Student: The target is a Clostridium protein, the transcription regulator PadR N-terminal domain-containing protein.

Its sequence is: MDKELLKGFIDILILSIIKGNDYIYGYNIMKLVNIAAKDNFELQTGTLYIALKRLEKQNFITSKVIEGDNGIKRRHYLITKEGEVQLNKLNGDFNKITELILKFRGGS

The starting minibinder is: SSKAQQLLNQRLFEALEAIDEANGNKDQAFAVARVLSKNAGELVSLFKAEDKKGYIALMRSLFKKNGLSEKNFRIMISVVYQ

Predicted starting complex, target first:
């Protein structure tokens, strides 16, 4: 998978995972993406962290620090109503561009 | 990826969160995250090779070059090599 192509879709990936996993620890988002991607690509730690901070600044996600049984504090994320609207818009845009590409892609 | 790379990734994410907490959300961790993304390959290689001295030296140089504080560097190294 091309890394520049991934950057174009990272918000869909992150928002979809957070929507499906209330109060998910940020590192676990990277684990889920990398498991699903298998050998096609690997989401880097810095890339994920930067995207999470941007999405939170835009109010598409919120977070809170939760202390686990071992005393380790970890930041967990939740999608906002604004984030759900943004995810729906992004999914719609993805469907539109996919349809356009398929219209002109010959036989592959 | 290797078990060593997965361990490094977990510790780097923990370090970014620790730096963020220590600086009161003043984008200090954001600057560190950019450095990590830009230099990921070399840092991973040094960690997998168990070249702790080389890893620390490179990370120190990257923090200094990018105007990042000694405090945040110490947080980074202490979490990576906990």
């Amino acid at each position: 998978m091309d890394k520049e192509l991934l950057k174009g879709f990272i918000d869909i990936l992150i928002l979809s995972i957070i929507k499906g996993n209330d109060y998910i620890y940020g590192y676990n988002i990277m684990k889920l993406v990398n498991i699903a991607a298998k050998d096609n690509f690997e989401l880097q730690t810095g890339t994920l962290y930067i995207a999470l901070k941007r999405l939170e600044k835009q109010n598409f996600i919120t977070s809170k620090v939760i202390e686990g049984d071992n005393g380790i504090k970890r930041r967990h994320y939740l999608i906002t109503k604004e984030g759900e609207v943004q995810l729906n818009k992004l999914n719609g845009d993805f469907n539109k561009i996919t349809e356009l590409i398929l219209k002109f892609r010959g036989g592959s | 990826s290797s078990k060593a790379q997965q361990l490094l990734n977990q510790r780097l994410f923990e370090a970014l969160e620790a730096i963020d907490e220590a600086n009161g959300n003043k984008d200090q961790a954001f600057a560190v995250a950019r450095v990590l993304s830009k230099n990921a390959g070399e840092l991973v290689s040094l960690f997998k090779a168990e070249d702790k001295k080389g890893y620390i030296a490179l990370m120190r140089s990257l923090f200094k070059k990018n105007g990042l504080s000694e405090k945040n560097f110490r947080i980074m190294i202490s979490v990576v090599y906990q």

Tutor: All structures and outcomes here come from computed predictions, not from measurements.

Student: What does the swap E21D do to the binder?

Tutor: Predicted affinity is essentially unchanged. Binder E21, in helix 1, only grazes target V65 and R75, and the shorter aspartate grazes just R75. Binder S37 gains a hydrogen bond to target T47, without evident benefit. The starting design remains the best design so far.

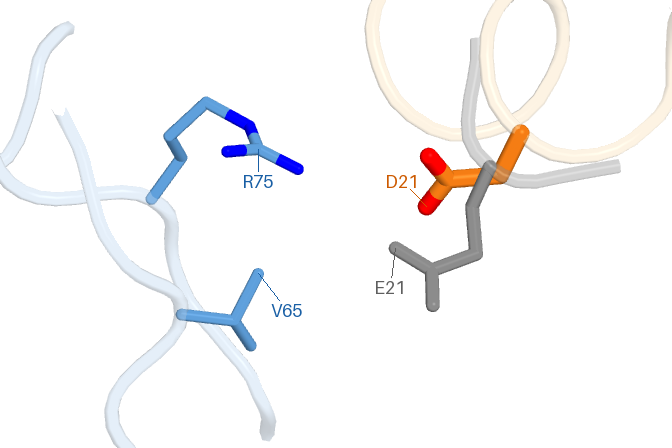
Binder swap E21D is shown near target V65 and R75, with the old side chain gray, the new one orange and target residues blue. The close-ups each come from a single predicted structure, whose polar contacts are dashed; a bond that most other predictions lack is treated as absent in the text.

Student: What about A33F, in helix 2?

Tutor: Predicted affinity decreases sharply. Binder A33 nestles against target G46, Y49 and I50. Phenylalanine keeps G46 and I50 but loses Y49, and a new hydrogen bond from binder E17 to target Y77 does not compensate. Glycine lets a neighboring helix come very close, so there is probably too little room for a ring. Alanine stays.

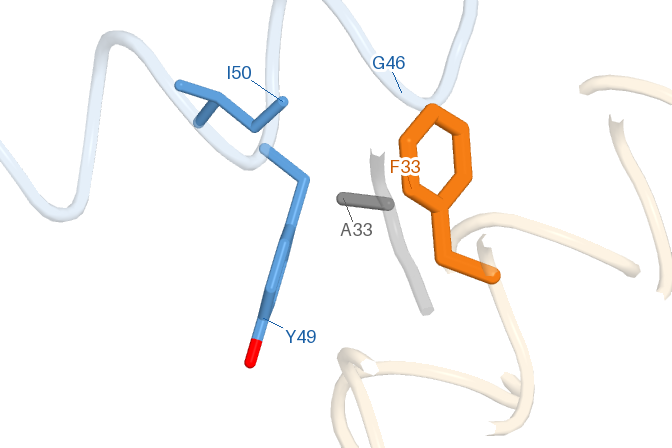
Binder swap A33F is shown with target G46, Y49 and I50.

Student: How does F30I fare, in the same helix?

Tutor: This mutant outperforms the start in silico. Binder F30 rests on target I50, whereas isoleucine meets target K53. Binder K26 also reaches K53 and binder R34 takes up I50, although binder N9 loses its hydrogen bond to target E42. A smaller hydrophobic side chain may let helix 2 settle more comfortably. F30I is carried forward.

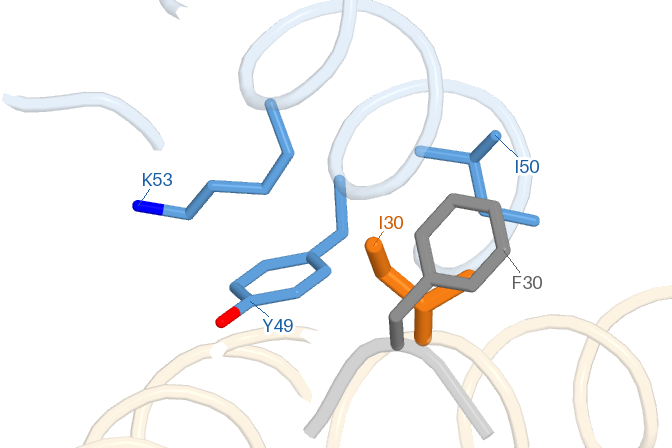
Binder swap F30I appears beside target Y49, I50 and K53.

Student: And A33V on that background?

Tutor: It underperforms the best design so far in silico. Valine touches target G46, Y49 and I50 just as alanine does, but binder K26 and I30 come away from target K53, and binder N9 loses its hydrogen bond to target T45. New polar contacts, including a salt bridge from binder D27 to target K53, do not offset this. As with phenylalanine, extra bulk seems to disturb the fit, so A33 is retained.

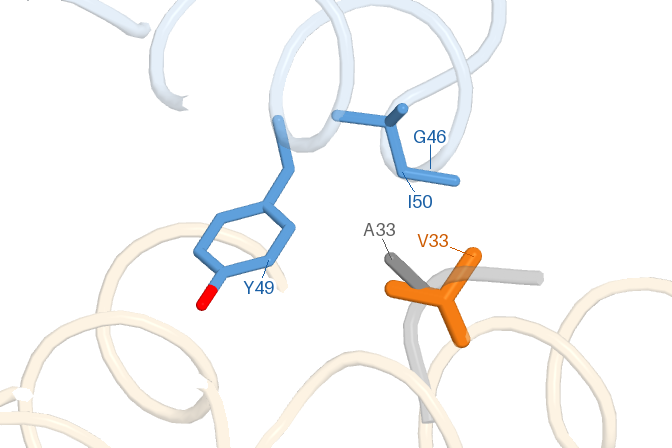
Binder swap A33V is drawn with target G46, Y49 and I50.

Student: What happens with S37D, further along helix 2?

Tutor: Predicted affinity increases. Binder S37 hydrogen-bonds to target T47. Aspartate keeps that bond, bonds to the backbone of target G46 and T47, and lies against target Q44 and G46, with a backbone hydrogen bond to Q44 as well. A carboxylate suits the exposed amides at the start of a helix. Other contacts shift too, with binder N9 regaining target E42 and binder I30 moving from target K53 to I50, so the gain need not come from aspartate's own bonds. S37D joins F30I.

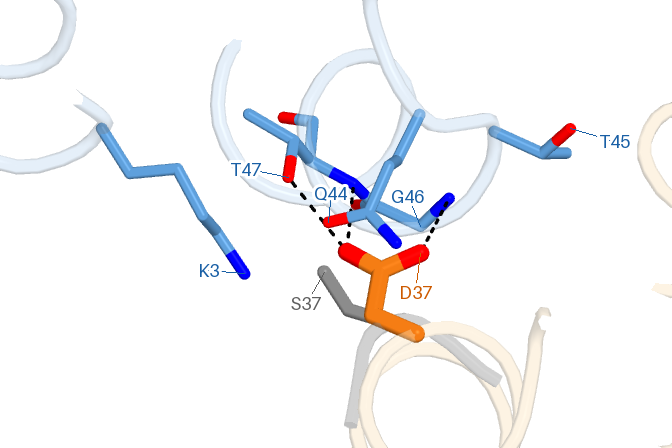
Binder swap S37D is shown with target Q44, T45, G46 and T47.

Student: Back in helix 1, what does Q10A do?

Tutor: The mutant ranks about level with the best design so far. Alanine still touches target Y27, as glutamine does, suggesting that the amide adds little. The bond between binder N9 and target E42 disappears at no clear cost. Q10 stays.

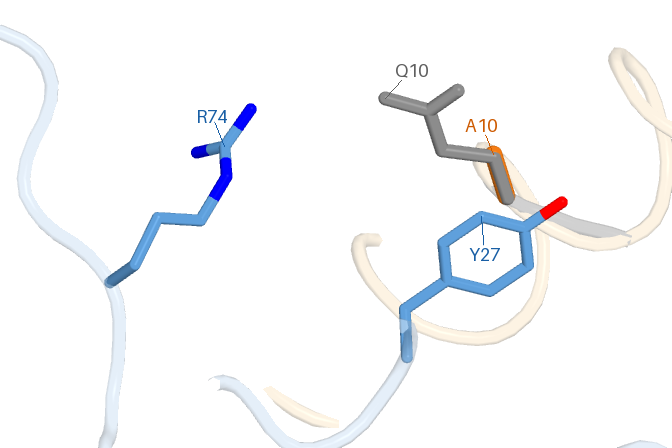
Binder swap Q10A appears near target Y27 and R74.

Student: How about Q5R?

Tutor: Predicted affinity holds steady. Near the start of helix 1, binder Q5 hydrogen-bonds to E42 in a target loop, and arginine turns this into a salt bridge. Water competes strongly for charged groups, which may explain why the pairing brings no advantage. The swap is not kept.

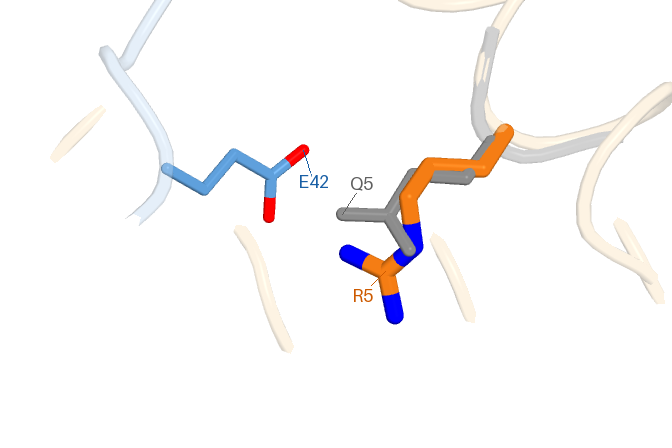
Binder swap Q5R is drawn beside target E42.

Student: What comes of Q10M?

Tutor: There is no appreciable change in silico. Methionine leans on target Y27 in place of glutamine. Its flexible, sulfur-containing chain often suits aromatic rings, but here it does no better than alanine, so this contact seems undemanding. Binder Q10 remains.

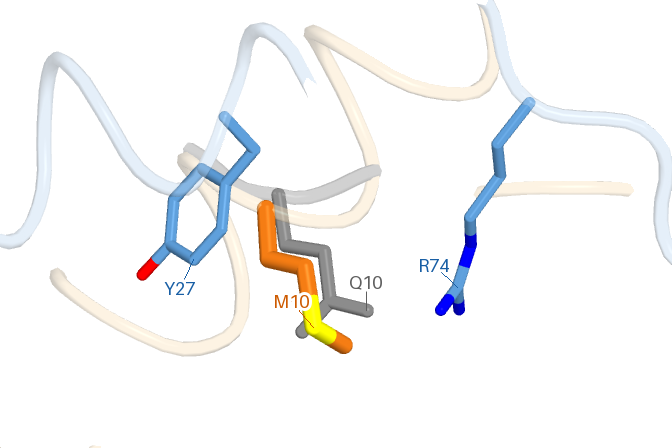
Binder swap Q10M is shown with target Y27 and R74.

Student: And reversing a charge in helix 1 with E17R?

Tutor: Predicted affinity stays about the same. Binder E17 only skims target Y25, Y49, R75 and Y77, while arginine lies against R75. Binder E14 gains a hydrogen bond to target Y25, and binder N9 loses its bond to target E42. Position 17 appears peripheral enough to accept either charge, and it keeps its glutamate.

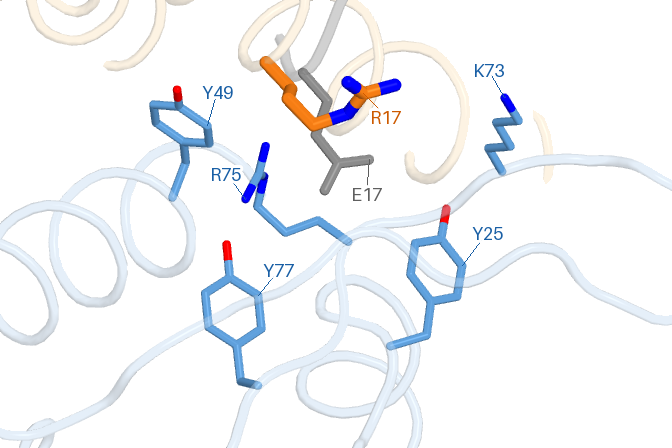
Binder swap E17R appears among target Y25, Y49, R75 and Y77.

Student: What do F13D, E14M and L16R do together?

Tutor: This mutant underperforms by a wide margin in silico. Beforehand, binder F13 sits among target Y25, G26, Y27, T45, L48, Y49 and L52. Along the same helix, binder E14 forms a salt bridge with target R74, and binder L16 touches target Y49. The mutant has no reliably predicted placement, so its contacts are unknown. Putting charges against a largely hydrophobic surface is plausibly costly, and methionine cannot form the salt bridge, but no single swap can be blamed. None is kept.

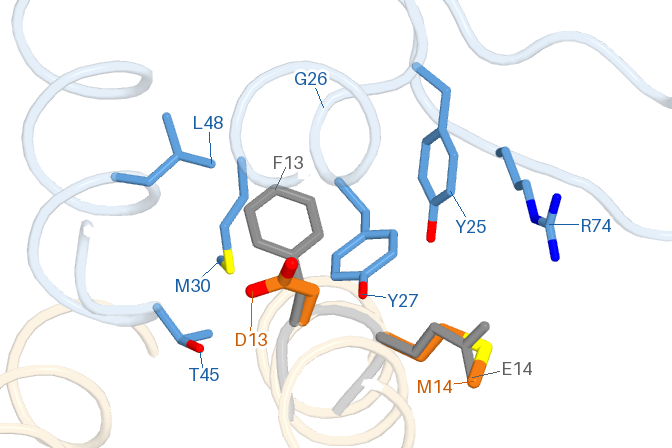
Binder swaps F13D and E14M are laid onto the earlier design's pose, with target Y25, G26, Y27, M30, T45, L48 and R74.

Student: What is the result of E17Q?

Tutor: It is roughly a tie in silico. Glutamine rests against target R75, which glutamate only brushes, and the hydrogen bonds of binder E14 and N9 shift as they do with arginine. Negative, positive and neutral side chains thus fare alike here. The best design so far still carries just F30I and S37D.

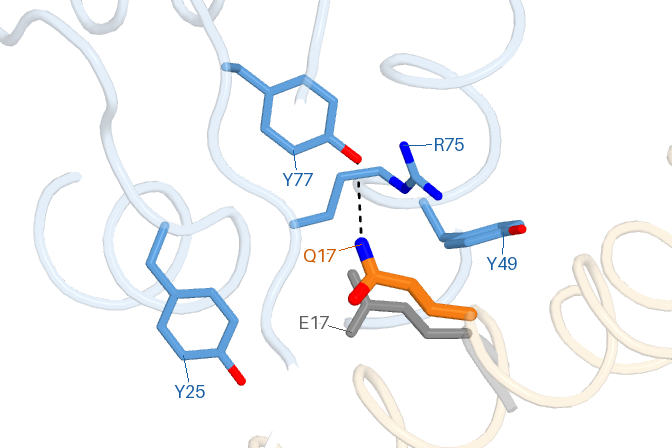
Binder swap E17Q is drawn with target Y25, Y49, R75 and Y77.

Student: And if Q10I, E17Q and D37N are combined?

Tutor: Predicted affinity decreases. Binder I10 keeps the contact with target Y27, and Q17 meets target R75. Binder N37 retains aspartate's bonds to target G46 and T47 but loses the backbone hydrogen bond to Q44. Binder Q6 also loses its backbone hydrogen bond to target Y27. E17Q is neutral alone, which points toward the other swaps or the combination, but the contacts do not settle the cause. All three are dropped.

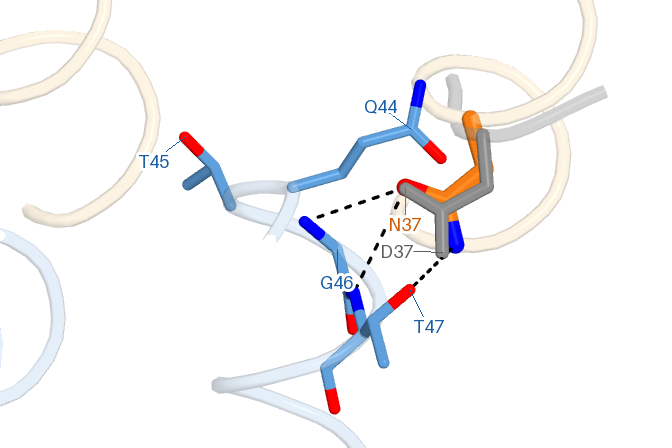
Binder swap D37N is shown beside target Q44, T45, G46 and T47.

Student: What does Q6E change?

Tutor: Predicted affinity hardly moves. Glutamine and glutamate at this helix 1 position both make a backbone hydrogen bond with target Y27. They are similar in shape, and the added charge appears to matter little. Binder Q6 is retained.

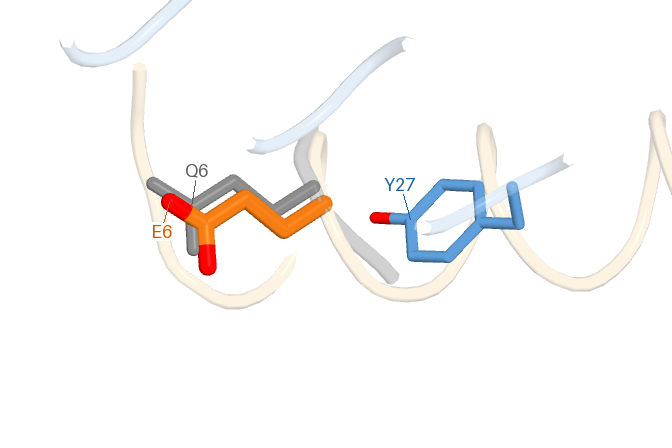
Binder swap Q6E appears next to target Y27.

Student: How does the mutant with Q5E, F13W and D20E fare?

Tutor: It outperforms the best design so far in silico. Binder W13 contacts the same target residues as phenylalanine, and its larger ring may fill that pocket more fully. Binder E20, also in helix 1, preserves aspartate's hydrogen bond to target Y49 and salt bridge with K53, with a longer reach. Binder E5 trades a hydrogen bond for a like charge near target E42, which looks unfavorable. Elsewhere, binder I30 adds target Y49 and K53, while binder N9 loses target M30 and E42. No swap is tested alone, so the credit belongs to the set, and all three are carried forward.

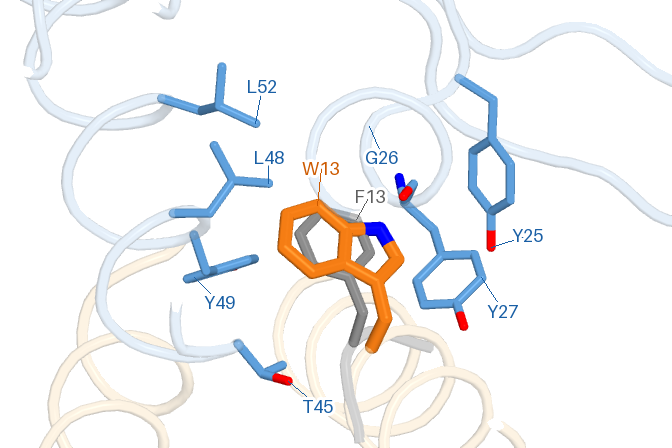
Binder swap F13W is shown among target Y25, G26, Y27, T45, L48, Y49 and L52.

Student: What about L7E?

Tutor: The prediction is much the same. Although binder position 7 lies in helix 1, neither leucine nor glutamate makes a lasting contact with the target, which probably explains the indifference. Leucine stays.

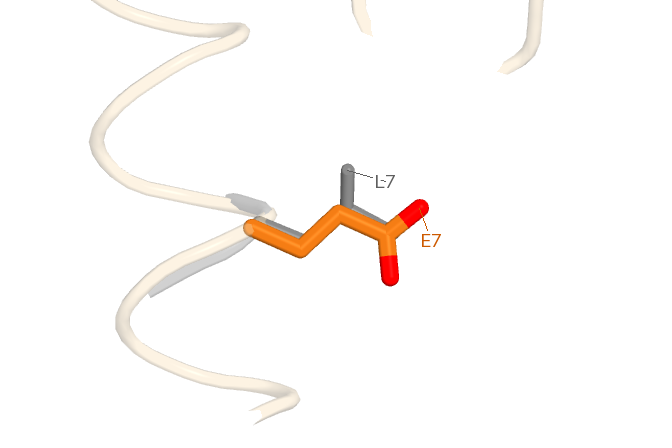
Binder swap L7E is shown with no target residue close enough to draw.

Student: What happens with D37A?

Tutor: Predicted affinity is about unchanged. Alanine gives up aspartate's hydrogen bonds to target Q44, G46 and T47 and simply touches G46. Meanwhile, binder L12 meets target T45, binder R34 meets target I50, and binder A40 meets target Q44. This added packing may make up for the lost bonds. So although aspartate beats serine in the earlier background, its bonds appear dispensable in this one. With no gain from alanine, D37 stays.

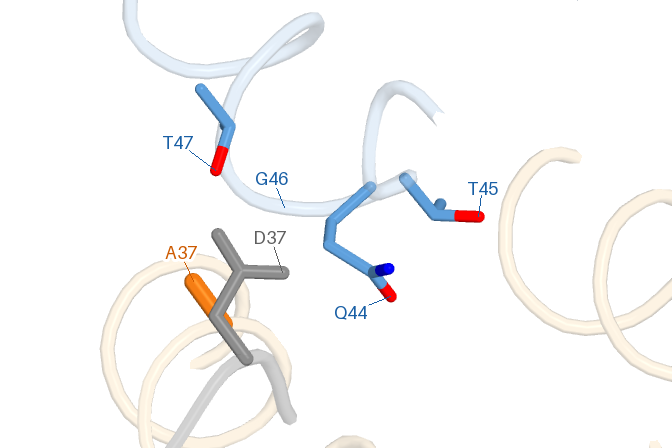
Binder swap D37A is drawn with target Q44, T45, G46 and T47.

Student: And A57S?

Tutor: It performs on a par with the best design so far in silico. Binder position 57 is in helix 3, where neither alanine nor serine consistently reaches the target. The swap is not adopted.

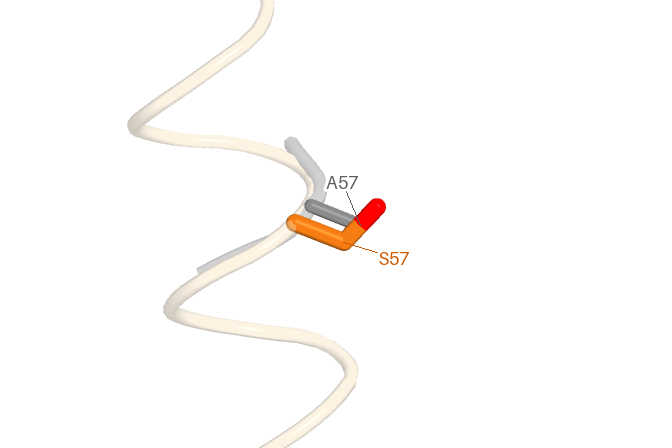
Binder swap A57S appears with no target residue near enough to draw.

Student: Which design ranks highest overall?

Tutor: It is the one carrying Q5E, F13W, D20E, F30I and S37D. It far outperforms the start in silico, and its interface is predicted with confidence.

Its sequence is: SSKAEQLLNQRLWEALEAIEEANGNKDQAIAVARVLDKNAGELVSLFKAEDKKGYIALMRSLFKKNGLSEKNFRIMISVVYQ

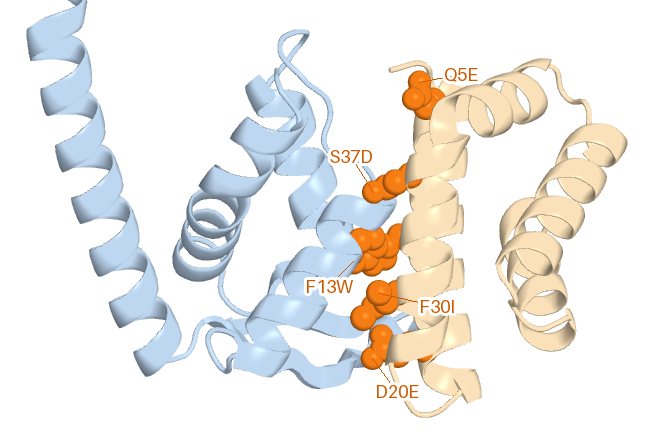
The whole final complex is shown with the target pale blue, the binder pale orange and the side chains that differ from the start as orange spheres.

Student: What does this target want from a binder?

Tutor: In helix 1, the predictions favor a large aromatic at binder position 13, in the pocket lined by target Y25, Y27, L48, Y49 and L52. Alongside it, the best design has leucine at 16 against target Y49 and an acid at 20 reaching target Y49 and K53, though the evidence for these positions comes from combined swaps.

In helix 2, they favor isoleucine over phenylalanine at binder position 30, against target Y49, I50 and K53, and a small alanine at 33, over target G46. At binder position 37, aspartate suits the start of the target helix at G46 and T47, although alanine does about as well in the final background.

Single swaps at binder positions 5, 6, 7, 10, 17, 21 and 57 make little predicted difference, even when a salt bridge appears. What the predictions disfavor most is bulk at binder position 33 and a set of swaps that puts charges in place of the hydrophobic residues at 13 and 16.